Tuning a nanobody against an Acinetobacter toxin domain protein

The target was a polymorphic toxin type 47 domain-containing protein from Acinetobacter.

Target sequence: MSAITGVKAKQISGNASKNEITQNGYSFKKGIDLDLRGKNYSNKDALNIAFEKTGVPKNEFTVTKWAVDQNGKSFPAEYRVLSGSNRGAEVSVDLGHTSNGTPGAPHVGWQTPGKKNTVGHIFLDNVNVNRSKSKD

Starting nanobody, numbered sequentially along the chain: QVQLVESGGGLVQPGRSLRLSCAASGYNLDYAFTAWYRQAPGKQRELVASISMDGSTKYADSVKGRFTISRDNGKNTVYLQMNSLKPEDTAVYYCNVVSRDYWGQGTQVTVSS

This is the structural model for those sequences.
């Protein structure tokens, strides 16, 4: 059991889990990405943080994709702002990717609005739905 | 430079109350996803309570109904009201800005006769 001192107000990156995040050549974006694996946060917690990261009020987003979990229950898997000054903001739930340069670990992705957007990832031990495999 | 400073800890008898404060400088806690964690000697740090961007709160089962997290956007401060304290609540309590993974230095809470 490691000693956890908690004495810093600085970001503490999750080094123990790097292989899944970086195995496809993806580089963890320090200060943008967030590694919540092993910290007992739910998918809902990560979604709430993702909306915060976009800087856009959640009520401006429209659910644009639904997916089913392993029990057949439907959940939102992608949210987008479709109009207005915050158009292009996005939040998504992904199991992880296999393409070169993409993160391989489960995550909630987020994207700020506009052409000069910021894209980030919140890594989790698991996600309950996968946007890229939306059912039905 | 971001600094989170916890205060309000101390030694109290079982059944009493404490209010912890987490004051931030260099970062705006308004609408920030913020959490209180605690760590007892020899144990892993555990989530106690969190408050999300929209004000929704979440609590560990062991503190539900006794602890209340709140945010004062005007004072850049997040609070943990801790009622009906038990010896099992003895720990160092830490404030965390979850989205940025910022941590304070902690404040000791000891519940003992």
């Amino acid at each position: 059991m490691s000693a956890i001192t908690g004495v810093k107000a600085k970001q503490i990156s999750g080094n123990a889990s790097k292989n899944e995040i970086t195995q496809n050549g993806y580089s963890f974006k320090k200060g943008i990405d967030l590694d919540l694996r092993g910290k007992n946060y739910s998918n809902k917690d990560a979604l709430n943080i993702a909306f915060e990261k976009t800087g856009v009020p959640k009520n401006e987003f429209t659910v644009t994709k639904w997916a089913v979990d392993q029990n057949g229950k439907s959940f939102p898997a992608e949210y987008r702002v479709l109009s207005g000054s915050n158009r292009g903001a996005e939040v998504s739930v992904d199991l992880g990717h296999t393409s070169n340069g993409t993160p391989g670990a489960p995550h909630v992705g987020w994207q700020t609005p506009g052409k000069k957007n910021t894209v980030g990832h919140i890594f989790l031990d698991n996600v309950n739905v996968n946007r890229s495999k939306s059912k039905d | 430079q971001v600094q989170l400073v916890e205060s309000g800890g101390g030694l109290v008898q079982p059944g009493r109350s404490l209010r912890l404060s987490c004051a931030a400088s260099g970062y705006n806690l308004d609408y920030a996803f913020t959490a209180w964690y605690r760590q007892a000697p020899g144990k892993q740090r555990e989530l106690v309570a969190s408050i999300s961007m929209d004000g929704s709160t979440k609590y560990a089962d062991s503190v539900k109904g006794r602890f209340t997290i709140s945010r004062d956007n005007g004072k850049n401060t997040v609070y943990l009201q801790m009622n009906s304290l038990k010896p099992e609540d003895t720990a160092v309590y830490y404030c965390n800005v979850v989205s940025r993974d910022y941590w304070g230095q902690g404040t000791q809470v000891t519940v003992s006769s």

Nothing here was measured in the lab: every structure and every effect on binding is a model's prediction.

1. The first variant made the replacement Ser99→Val in the binder's CDR3. Against the target, it was predicted to perform worse than the baseline, which was the starting design. Ser99 had hydrogen-bonded to the target's Glu52 and, through its backbone, to the target's Lys53, both in a helix. With valine, no reliable binding arrangement emerged. Valine branches right next to the backbone, and that bulk may have been hard to fit so close to the helix. Serine stayed.

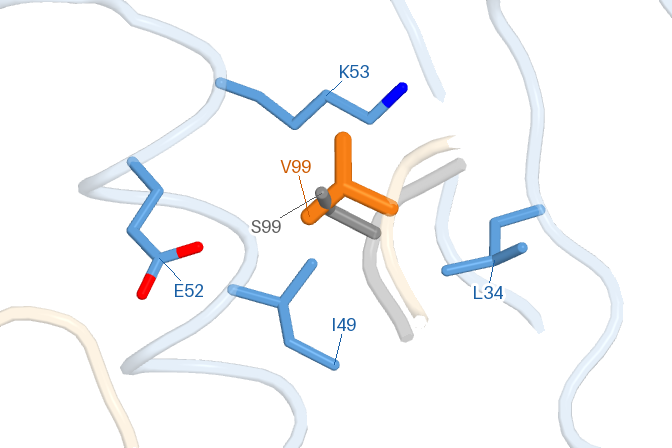
Ser99→Val near the target's Ile49, Glu52 and Lys53, with the old side chain in gray, the new one in orange and target residues in blue. Only one of the repeated predictions is pictured each time, with dashes for its possible hydrogen bonds; the text goes by what most predictions agree on, which may be fewer bonds.

2. Next came Met53→Gln in CDR2. The predicted binding verdict: greatly improved. Methionine had rested against the target's Glu52, whereas glutamine lay against the target's Asn48 and hydrogen-bonded to its backbone. The binder's Ser99 also settled against the target's Glu52 and Lys53. Glutamine has about the reach of methionine but ends in an amide, which probably suited this polar stretch of helix better. The variant became the baseline.

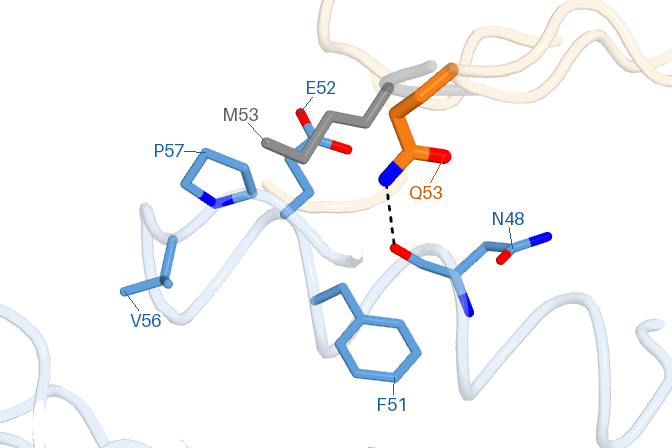
Met53→Gln, with the target's Asn48, Phe51 and Glu52.

3. This variant combined Tyr31→Asn and Phe33→Ser in CDR1 with Val97→Thr and Asp101→His in CDR3. It seemed from the model that the set left affinity much lower. Tyr31 and Val97 had only grazed the target's Glu52, but Phe33 had covered the target's Tyr41, Asp45, Asn48 and Ile49, and Asp101 had bonded to the backbone of its Ile12. The variant could not be placed with confidence. Losing the broad phenyl ring was a plausible cause, though this variant alone could not separate the replacements. None was kept.

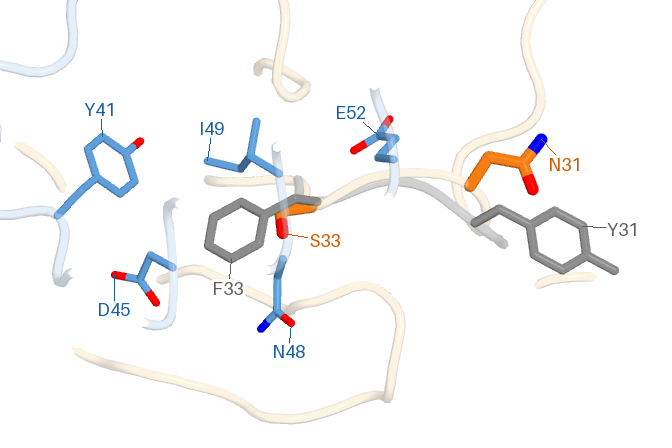
Phe33→Ser and Tyr31→Asn laid onto the earlier design's pose, with the target's Tyr41, Asp45, Asn48, Ile49 and Glu52.

4. Asp101→His was then tried alone. The complex was predicted to bind far less tightly than the baseline. Besides its hydrogen bond, the binder's aspartate had nestled against the target's Ile12, and with histidine the model again found no convincing fit. This replacement was therefore enough to cause a large drop without the other three. A short, negatively charged side chain may have suited the spot better than a larger, mostly neutral ring. Aspartate stayed.

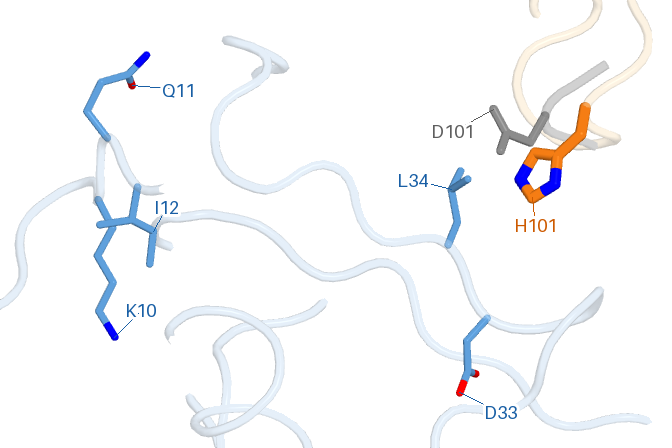
Asp101→His, with the target's Lys10, Gln11, Ile12 and Leu34.

5. The neighbouring CDR3 position received Arg100→Ile. This form was expected to perform worse against the target than the baseline. Arginine had only brushed the target's Lys53, and isoleucine did no more. The binder shifted, however, so that its Gln53 lost hold of the target's Asn48 and its Val98 left the target's Leu36. Removing a positive charge near a lysine might sound helpful, but isoleucine gained nothing locally while contacts elsewhere were lost. The baseline was unchanged.

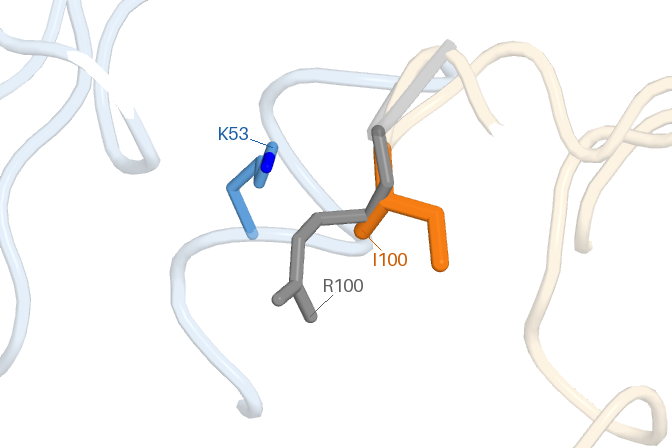
Arg100→Ile beside the target's Lys53, with the old binder laid onto the new pose.

6. Four replacements spanned the binding loops: Phe33→Ser, Gln53→Ile, Val98→Trp and Ser99→Gly. The computed verdict on binding: much worsened. No dependable complex was found. The set removed the Phe33 ring, the Gln53 amide that bonded to the target's Asn48, and the Ser99 side chain. It also put a very large residue where Val98 had fitted among the target's Leu36, Tyr41 and Ile49. Any of these could have contributed, and all were discarded.

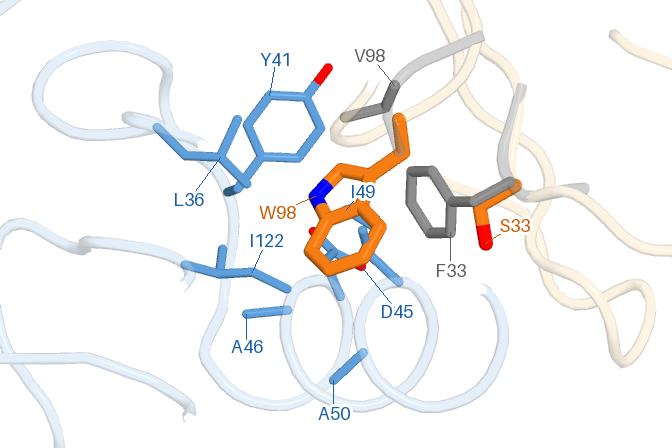
Val98→Trp and Phe33→Ser laid onto the earlier design's pose, with the target's Leu36, Tyr41, Asp45 and Ile49.

7. In CDR1, the next replacement was Ala32→Asn. It appeared to leave predicted affinity much lower. Alanine had made only glancing contact with the target's Glu52, and asparagine pressed against it more fully. But the binder moved, its Tyr27 lost a hydrogen bond to that same glutamate, and its Val98 came away from the target's Leu36. The larger side chain may have made room for itself at the expense of better contacts. Alanine was retained.

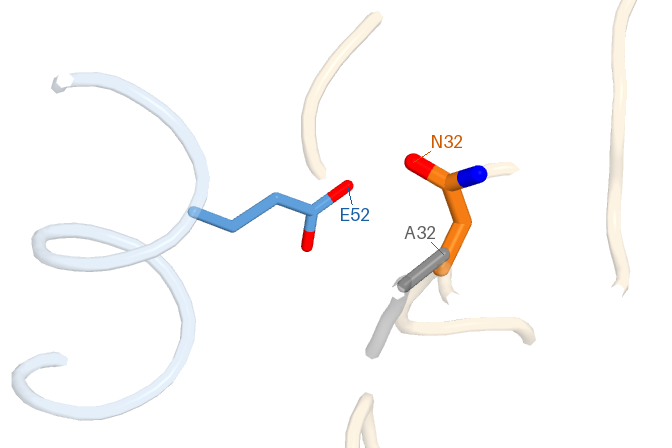
Ala32→Asn next to the target's Glu52.

8. The same position was tested with Ala32→Gly. The modelled complex bound far less tightly than the baseline. Like alanine, glycine hardly reached the target's Glu52, yet the binder repositioned and its Ser99 no longer sat snugly against the target's Glu52 and Lys53. Glycine makes a backbone more flexible, so one reading of these two variants is that position 32 needed a small side chain to hold CDR1 in shape. Glycine was not adopted.

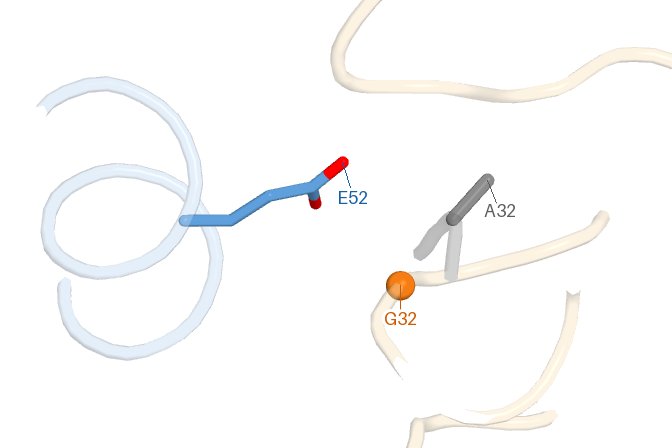
Ala32→Gly next to the target's Glu52.

9. Back in CDR3, this variant carried Asp101→Thr. Against the target, it was predicted to do far worse than the baseline. Where aspartate had met the target's Ile12 and its backbone, threonine gave no trustworthy arrangement. Since this small polar residue fared as poorly as histidine, size alone was an unlikely explanation. The carboxylate itself probably mattered, either for contact or for the shape of the loop. Asp101 remained.

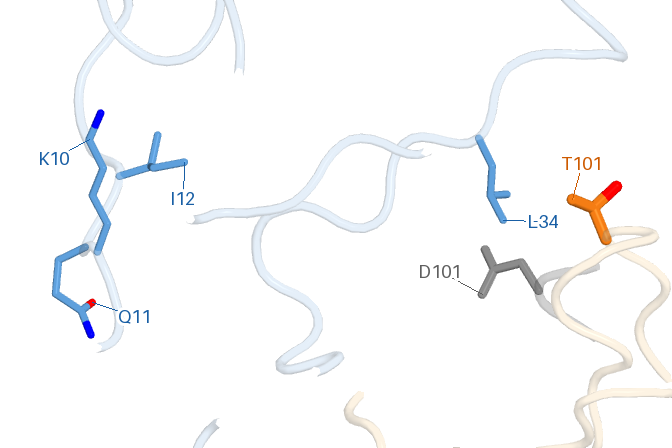
Asp101→Thr, with the target's Lys10, Gln11, Ile12 and Leu34.

10. The next CDR3 replacement was Ser99→Asn. Binding verdict, as modelled: greatly worsened. Asparagine kept the hydrogen bonds to the target's Glu52 and Lys53, but leaned on the target's Ile49 instead of lying against those two. The binder shifted, and both its Tyr27 and the backbone of its Phe33 lost their bonds to Glu52. As with valine, the extra bulk seemed the likely problem, even though local bonding survived. The variant was dropped.

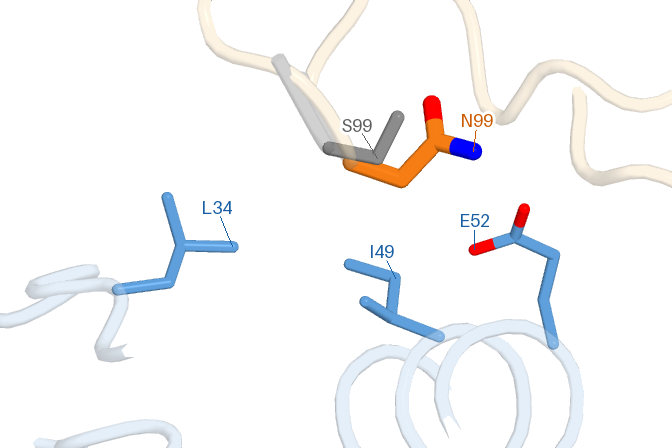
Ser99→Asn with the target's Leu34, Ile49 and Glu52, the old binder laid onto the new pose.

11. Tyr27→Leu changed the start of CDR1. The model suggested that it left affinity lower. Tyrosine had hydrogen-bonded to the target's Glu52, while leucine, shorter and without a hydroxyl, made no lasting contact with the target. The binder also slid, separating its Val98 from the target's Leu36. Tyrosine's long reach to the glutamate probably helped to hold the binder in position, and it was kept.

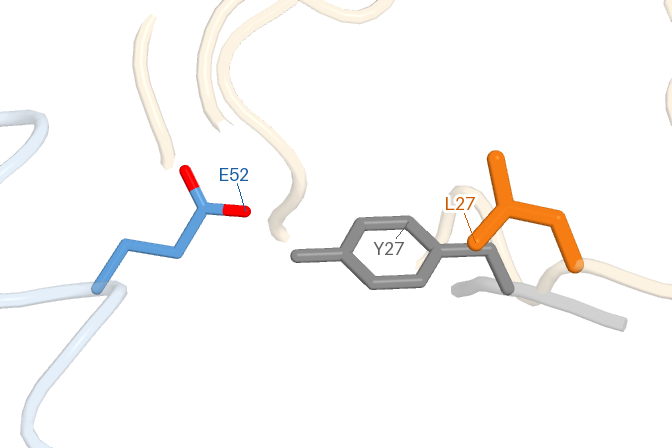
Tyr27→Leu near the target's Glu52.

12. This variant brought together Phe33→Leu, Ser52→Gly, Val98→Ile and Ser99→Thr. Its complex with the target was expected to be much weaker than the baseline's. The binder's Ser52 had only skimmed the target's Asn48, but the other three had been central to the interface, and the model could not settle on a fit. Threonine branches like valine, so crowding at position 99 was one candidate, though no single replacement could be blamed. Even these conservative-looking swaps were not carried forward.

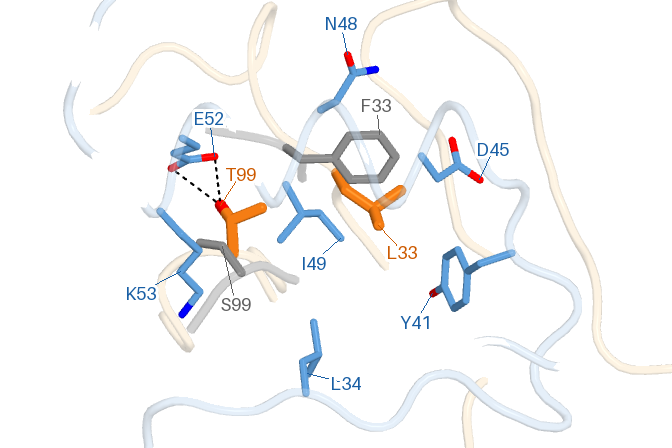
Ser99→Thr and Phe33→Leu, with the target's Tyr41, Asp45, Asn48, Ile49, Glu52 and Lys53.

13. Position 99 was changed again, with Ser99→Ala. This form was predicted to perform better against the target than the baseline. Alanine gave up serine's side-chain hydrogen bond to the target's Glu52, but still lay against Glu52 and Lys53 and kept the backbone bond to Lys53. Meanwhile, the binder's Gln53 gained a hydrogen bond to Glu52. Taken with the valine and asparagine results, this suggested that a compact fit mattered more here than a polar side chain. The variant became the baseline.

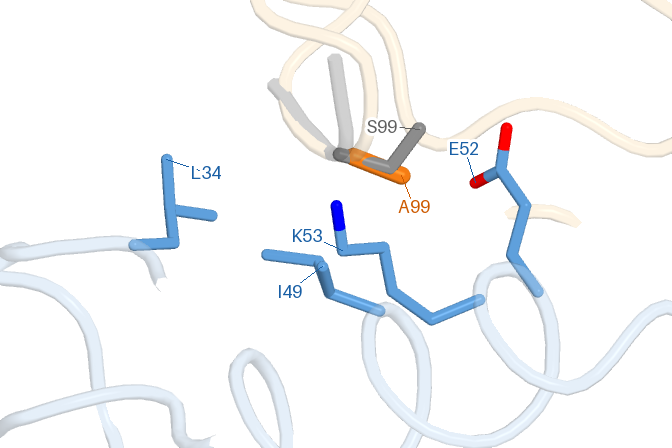
Ser99→Ala, with the target's Ile49, Glu52 and Lys53.

14. Ala32→Ser in CDR1, Asp54→Tyr and Lys58→Arg in CDR2, and Arg100→Phe in CDR3 were made together. The predicted binding verdict: improved. Ser32, only a little larger than alanine, hydrogen-bonded to the target's Glu52. Asp54 had made no steady contact, but Tyr54 lay against the target's Asn48 and Lys58 and bonded to that lysine's backbone. The binder's Arg58 preserved the salt bridge to the target's Asp45, pressed against that residue, and bonded to the backbone of the target's Asn40. Phe100 removed a positive charge close to the target's Lys53 and rested on both Lys53 and Glu52, a fuller contact than isoleucine had managed. As the binder shifted, its Ser52 closed on Asn48 and its Gln53 lost the bond to Glu52. No replacement could be credited alone, and all four entered the baseline.

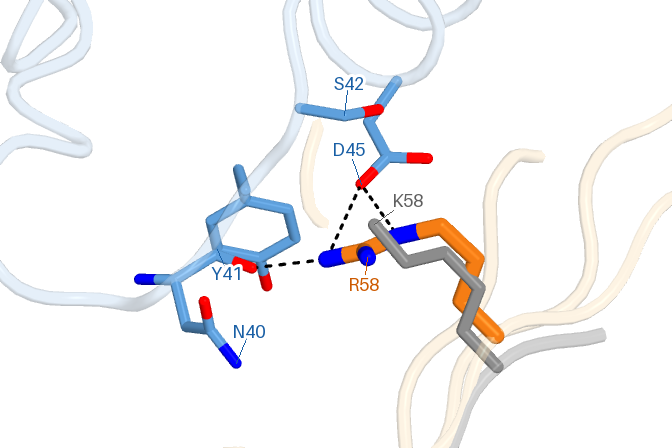
Lys58→Arg in the binder, with the target's Asn40, Tyr41, Ser42 and Asp45.

15. This variant introduced Ser52→His in the binder's CDR2. It seemed to leave computed affinity much lower. Histidine touched the target's Asn48 just as serine had, but the binder's Tyr54 lost its contact with Asn48 and its bond to the backbone of the target's Lys58. The binder's Phe100 also parted from the target's Glu52. The ring probably crowded a space that serine had shared with Tyr54. Serine stayed.

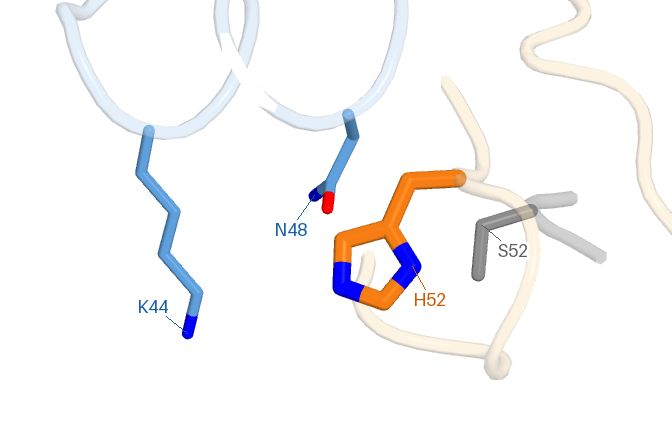
Ser52→His in the binder, with the target's Lys44 and Asn48.

The best design overall was variant 14, predicted to bind far better than the start and with a confidently modelled interface. It carried Ala32→Ser, Met53→Gln, Asp54→Tyr, Lys58→Arg, Ser99→Ala and Arg100→Phe.

Final sequence: QVQLVESGGGLVQPGRSLRLSCAASGYNLDYSFTAWYRQAPGKQRELVASISQYGSTRYADSVKGRFTISRDNGKNTVYLQMNSLKPEDTAVYYCNVVAFDYWGQGTQVTVSS

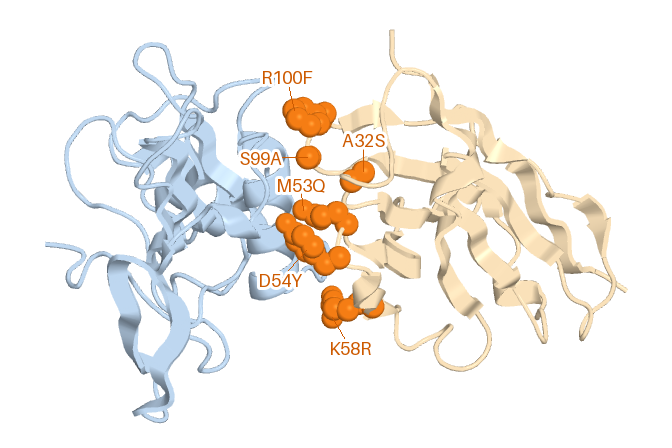
The whole final complex, with the target in pale blue, the binder in pale orange and the side chains that differ from the start as orange spheres.

For this target, the predictions favored a binder that covered a hydrophobic patch and made polar contacts along the helix from Asp45 to Lys53. The binder's Phe33 and Val98, with framework residues Tyr37 and Leu47, supplied aromatic and aliphatic cover for the target's Leu36, Tyr41 and Ile49. The target's Glu52 drew hydrogen bonds from the binder's Tyr27, Ser32 and Phe33 backbone, while the target's Asn48 suited the amide of Gln53. Aromatic rings at binder positions 54 and 100 and an arginine at 58 facing the target's Asp45 were favored too, though only as a group with Ser32.

The predictions also favored small side chains in the binder's tight spots: alanine at 99, serine at 52, and alanine or serine at 32. They argued against extra bulk at those positions, glycine at 32, leucine at 27 and isoleucine at 100. They also supported keeping Asp101, although the final contacts did not explain why. Above all, they disfavored replacements that kept or added a local contact while disturbing the binder's hold elsewhere.